The target is a DUF2237 domain-containing protein.

Target sequence: MGTTNTGAKNVLGGQLECCCTSPMTGFHRDGFCNTGPMDIGRHVVCAQVTAEFLAYTRAQGNDLSTPHPPHFPGLRPGDRWCLCADRWAEALRAGVAPPIVLKATHENALRTIKLEDLMRYAIDAPEREPATN

Starting minibinder sequence: QDIIKKLKKLYKTSPDIAQIITYNILKENPKYYKEIYEFVKKNPKLKKYLKFFELIKKEIEKQ

Backbone model:
Amino acid sequence: MGTTNTGAKNVLGGQLECCCTSPMTGFHRDGFCNTGPMDIGRHVVCAQVTAEFLAYTRAQGNDLSTPHPPHFPGLRPGDRWCLCADRWAEALRAGVAPPIVLKATHENALRTIKLEDLMRYAIDAPEREPATN
Amino acid sequence: QDIIKKLKKLYKTSPDIAQIITYNILKENPKYYKEIYEFVKKNPKLKKYLKFFELIKKEIEKQ
């Protein structure tokens, strides 16, 4: 079976889109920030990591820069990766959260992260219409 | 062998990455289940990962 619609929703309520296949991300290594009961870390936030984030999160005990072949490629600034929701939130509180892709961020992220915070860092934020009627 | 020893050390410094690597290892090499599980079980800081071992045991046993 190729890629099929599994019913997973992004934080905008639409179909969860692919985060990245190069590097191949996701808890299941299928490019999607999908999640499930085995995904203890909730790898649901599709983020474009930055040098600042990578340095910060490494200092917090989350080294994403060092490769561990063949299972983890090591990340470089500019790579997209399905981050643990709590690690993104930790970086947000420290002022170093990386940009994210809303359409590729699983709705589960909303359990602990406000949509308005995700929107503020979104690469793909919808254009805002005027609030007037 | 060496990957299991490195994995145990990784649980001390990057436990979320270690958990992902554990998942990949156990899908291909279920024989390491007990060794890794007992290591994780003995460490109170890794308590949140015990549910993963409960679930993957069921998956392994269906193979």

The structures and binding effects below are all computed predictions, and none was measured.

The first variant carried I20L, in binder helix 2, where Ile20 lay against target Phe27 and His43. The predicted verdict was inconsequential, so the starting design remained the baseline. Leucine kept both contacts, suggesting that either aliphatic shape fit. Elsewhere, binder Asp16 gained a salt bridge to target Arg87, while binder Gln19 and Glu59 lost their contacts with target Met38.

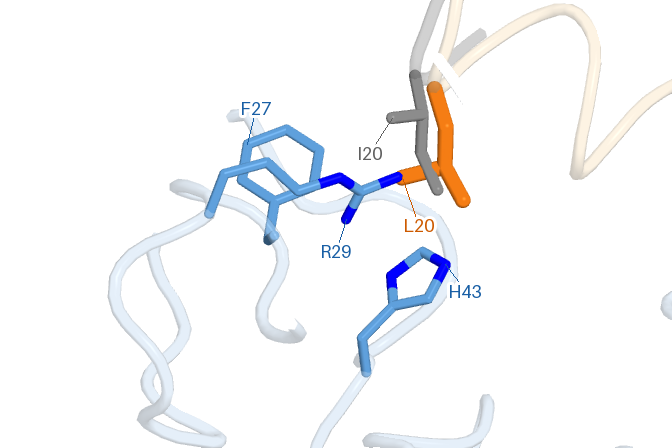
I20L, with the old side chain in gray, the new one in orange, and target Phe27, Arg29 and His43 in blue. The close-ups each come from a single predicted structure, whose polar contacts are dashed; the text follows the consensus of the predictions, so the two can differ.

Q19F replaced a helix 2 glutamine that hydrogen-bonded to the backbone of target Met38. Predicted binding after this edit was far weaker, and it was dropped. The binder could not be placed reliably, leaving no new contacts to interpret. A phenyl ring cannot make that hydrogen bond, and it may also have been too bulky.

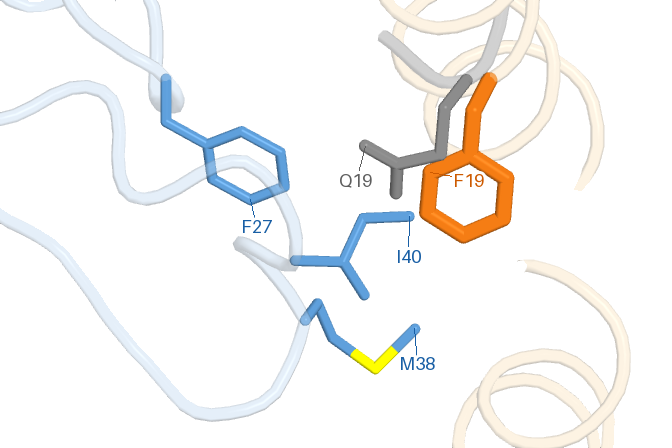
Q19F beside target Phe27, Met38 and Ile40.

In binder helix 1, I3Y changed an isoleucine that only grazed target His71. Carrying it, the binder was predicted to bind about as well as the baseline, which stayed in place. The tyrosine found no lasting contact, although binder Gln19 picked up target Ile40. Position 3 was probably too peripheral for a larger side chain to matter.

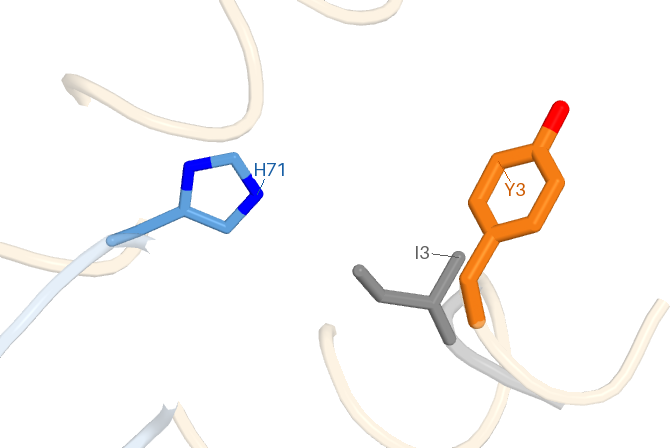
I3Y shown with target His71.

E59K reversed the charge of a helix 4 residue that rested on target Met38. Introduced into the baseline, it produced no net change in modelled binding and was not kept. Lysine touched the same methionine, so the contact likely depended on the carbon stem that both side chains share.

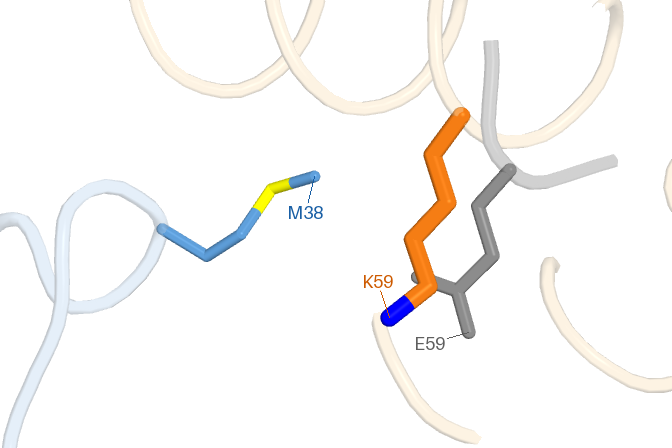
E59K next to target Met38.

Q19M returned to the binder glutamine that bonded to the backbone of target Met38. It made for a worse binder in the prediction and was discarded. No trustworthy bound arrangement emerged. Methionine is close to glutamine in size, which points to the missing polar tip as a likely cause.

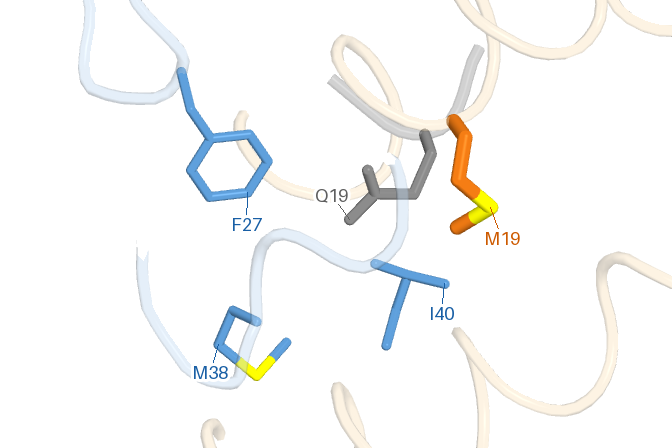
Q19M with target Phe27, Met38 and Ile40.

S14A altered the binder loop between helices 1 and 2, where serine made glancing contact with target Gly61 and Asp63. The computed verdict was beneficial, and this variant became the baseline. Alanine brushed the same residues just as lightly, so the contacts did not explain the gain.

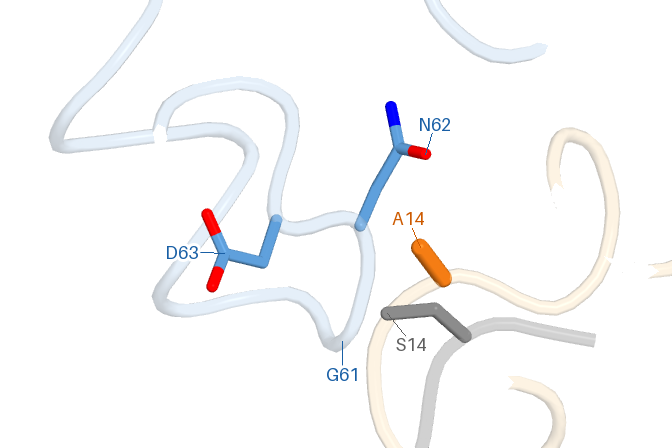
S14A alongside target Gly61, Asn62 and Asp63.

K6M replaced a helix 1 lysine that had no consistent partner on the target. Binding after K6M was predicted to be stronger, and the edit was carried forward with S14A. Met6 settled against target His71, and binder Ile17 gained contact with target Trp81. A flexible, uncharged side chain plausibly lay against the histidine ring more readily than lysine, whose charged end prefers water.

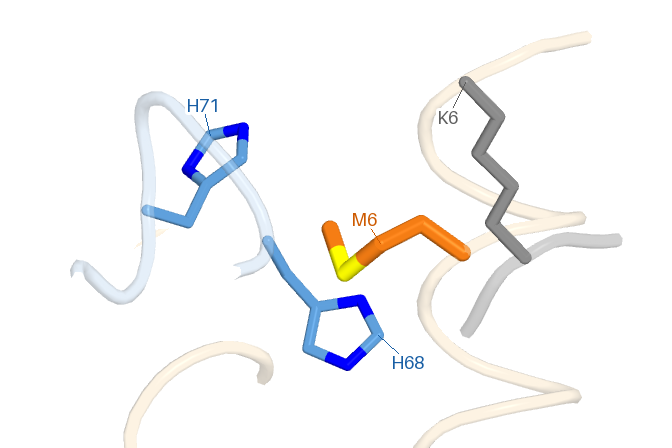
K6M near target His68 and His71.

L55S shortened a helix 4 leucine that covered target Pro37 and Met38. With serine there, the modelled interaction was weaker than the baseline's, so leucine stayed. Ser55 still reached the methionine but lost the proline. A small polar group presumably left part of this hydrophobic patch uncovered.

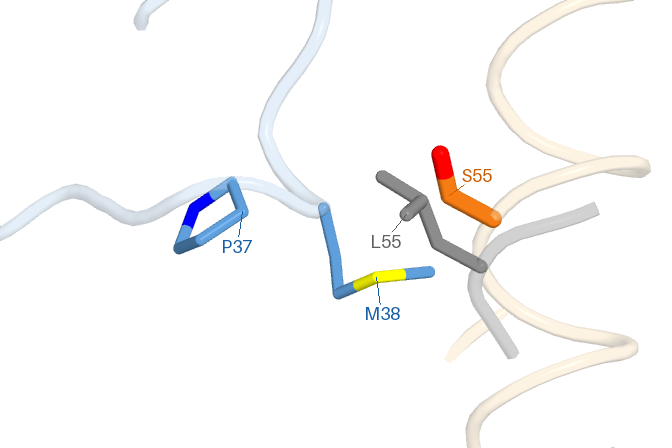
L55S with target Pro37 and Met38.

I21N changed a helix 2 isoleucine that leaned on target His71. It produced a large loss in predicted binding and was rejected. Asparagine only skimmed target Arg29, His71 and Phe72. Over in helix 4, binder Tyr49 lost target Ile40 and binder Leu55 lost target Pro37. Those distant losses suggest that the isoleucine also helped seat the helical bundle as a whole.

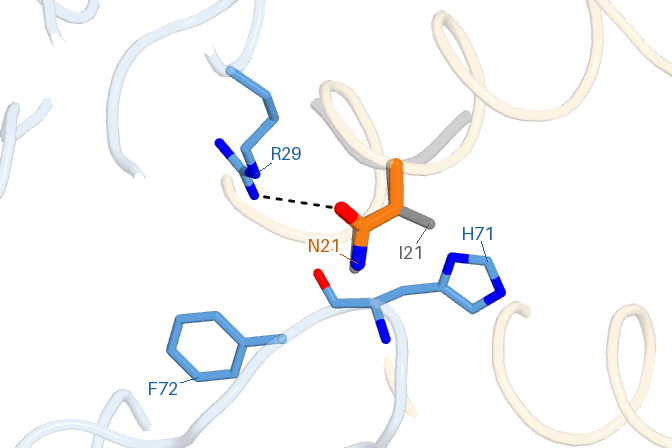
I21N among target Arg29, His71 and Phe72.

L10Y put an aromatic ring in helix 1, where leucine sat against target His68. This made for a much worse binder by prediction, and Leu10 was retained. Tyrosine still touched that histidine, so the contacts alone did not account for the drop. The longer, rigid side chain may have fit poorly in the available space.

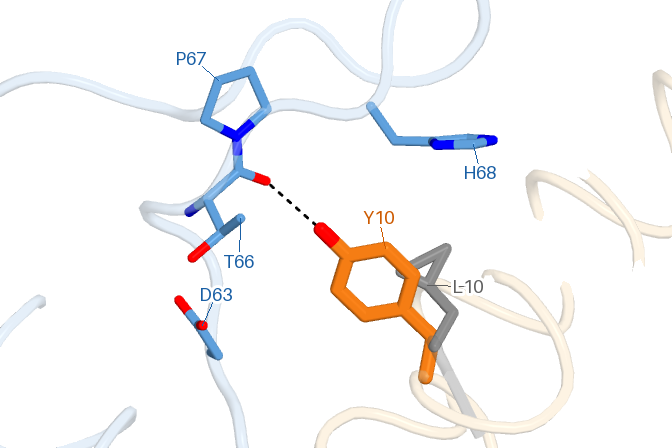
L10Y beside target Asp63, Thr66, Pro67 and His68.

Q19M came up again, now on the baseline containing S14A and K6M, in which binder Gln19 lay against target Ile40. The predicted effect was detrimental, and glutamine stayed. Met19 kept that contact, while binder Ile3 gained target His71 and binder Leu55 lost target Pro37. Methionine had now fallen short in two backgrounds, suggesting that nonpolar contact alone was not enough here.

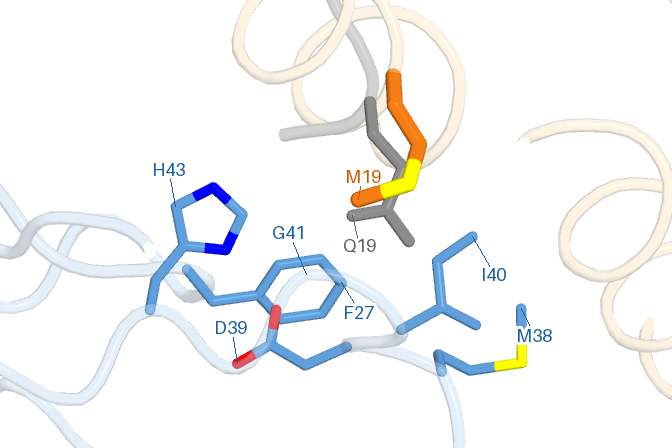
Q19M with target Phe27, Met38, Asp39, Ile40, Gly41 and His43.

D16L replaced an aspartate early in binder helix 2 that made a backbone hydrogen bond to target His43, touched target Cys84 and formed a salt bridge with target Arg87. Computed binding afterward was far weaker, and the edit was dropped. The complex was too uncertain for its contacts to be read. Leucine is similar in size but cannot pair with arginine, so losing the carboxylate was a plausible cause.

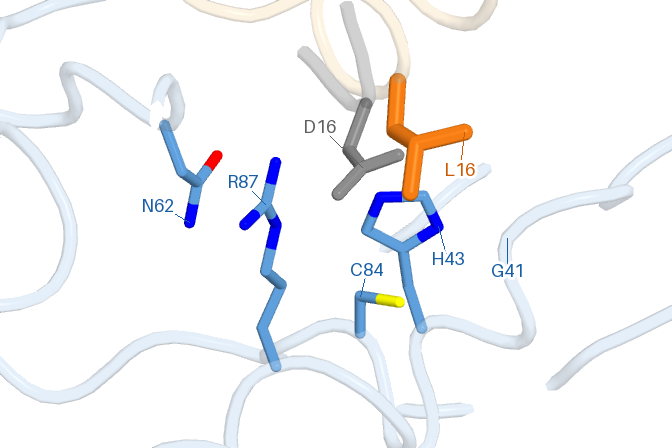
D16L near target Gly41, His43, Asn62, Cys84 and Arg87.

Farther along helix 2, N24H changed an asparagine that just reached target Phe27, His28 and Arg29. Carrying it, the binder formed a stronger predicted interaction than the baseline did, and the edit was adopted. His24 hydrogen-bonded to the backbone of target Phe27 and lay against target His28 and Arg29. The imidazole probably supplied extra reach and a flat surface while staying polar. The gain came even though binder Asp16 lost its salt bridge to target Arg87 and binder Ile17 lost target Trp81.

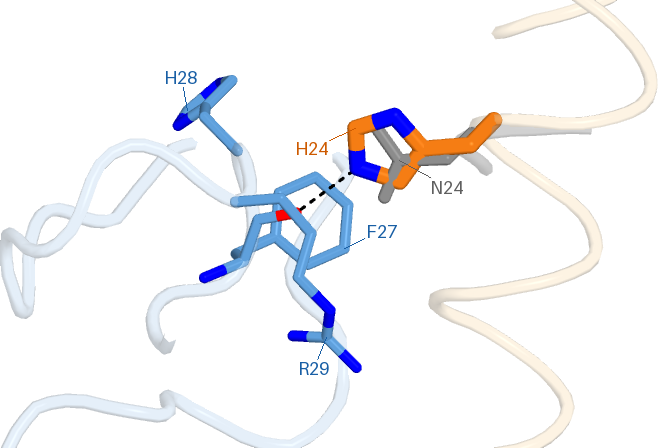
N24H alongside target Phe27, His28 and Arg29.

Q19E swapped amide for carboxylate at binder Gln19, which in this baseline bonded to the backbone of target Met38 and touched target Ile40. The edit produced a gain in modelled binding and joined the baseline. Glu19 hydrogen-bonded to the backbone of target Ile40 and Gly41 and nestled against target Phe27, Ile40 and His43. Binder Asp16 recovered its bonds to target His43 and Arg87, and binder Ile17 again met target Trp81.

A carboxylate is a good acceptor for backbone NH groups, and here that apparently outweighed the nearby negative charge of target Asp39. A preference for polar bonding to this loop would also explain why phenylalanine and methionine fared worse than glutamine.

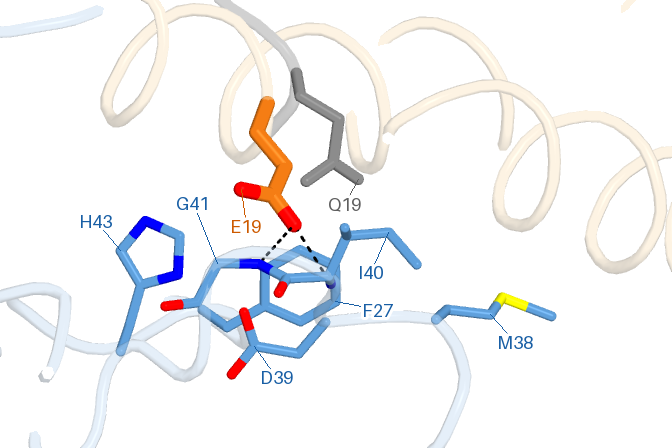
Q19E among target Phe27, Met38, Asp39, Ile40, Gly41 and His43.

I56T altered a helix 4 isoleucine in contact with target Met38. It was predicted to make a far worse binder and was not kept. Threonine still touched the methionine, leaving the size of the loss unexplained by contacts. Being smaller, more polar and less favorable in a helix, it may have loosened the local packing.

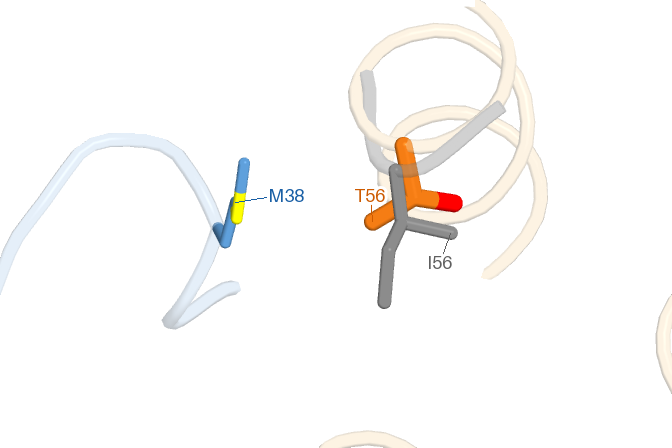
I56T shown with target Met38.

Y23H replaced a helix 2 tyrosine that spanned target Phe27, His28 and Met38. The computed verdict was neutral, and the baseline kept tyrosine. His23 touched target Phe27 and bonded to its backbone, but binder His24 lost its own bond to that backbone and its contact with target His28. Binder Met6 also gained target His68. The neighboring binder histidines seemed to trade one hydrogen bond between them, with no net benefit.

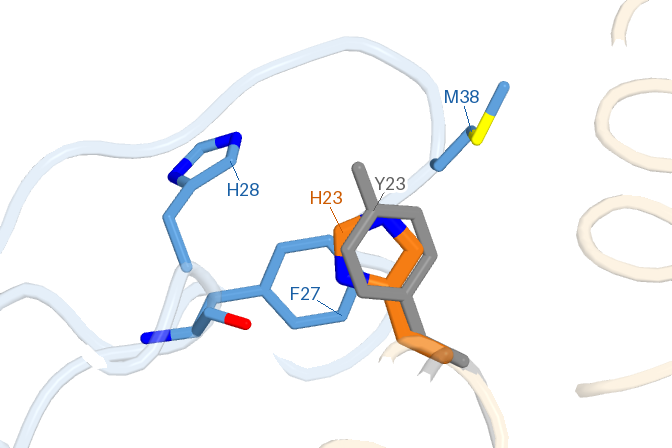
Y23H beside target Phe27, His28 and Met38.

The best design overall carried K6M, S14A, Q19E and N24H. It was predicted to bind far better than the starting design, with a confidently modelled interface.

Final sequence: QDIIKMLKKLYKTAPDIAEIITYHILKENPKYYKEIYEFVKKNPKLKKYLKFFELIKKEIEKQ

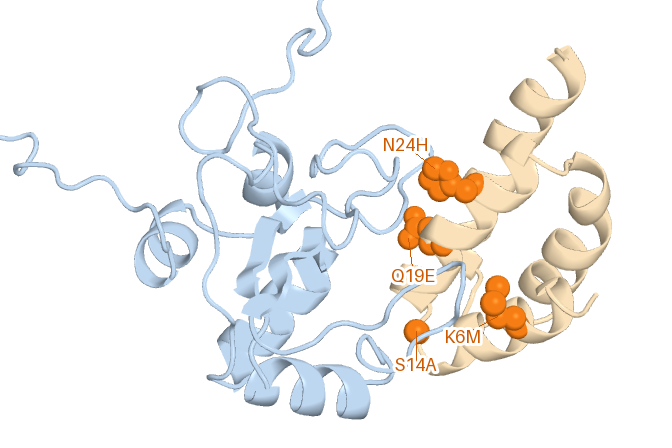
The whole final complex, with the target in pale blue, the binder in pale orange, and the side chains changed by K6M, S14A, Q19E and N24H as orange spheres.

For this target, the predictions favored a binder whose helix 2 combined well-placed polar groups with hydrophobic packing. The preferred polar residues were aspartate at 16 facing target Arg87, glutamate at 19 bonding to the backbone of target Ile40 and Gly41, and histidine at 24 reaching the backbone of target Phe27. Between them, binder Ile17 met target Leu64, Phe72 and Trp81, though it was never varied, and binder Ile21 met target His71. Position 20 accepted isoleucine or leucine, and position 23 tyrosine or histidine.

On the flanks, the predictions favored nonpolar side chains: binder Met6 and Leu10 against target His71 and His68, and binder Leu55 and Ile56 over the patch formed by target Pro37 and Met38. Alanine was preferred to serine at binder position 14, while the edits at 3 and 59 made little difference. The changes to avoid, by these predictions, were hydrophobic replacements at binder positions 16 and 19, small polar residues at 21, 55 and 56, and a bulky ring at 10.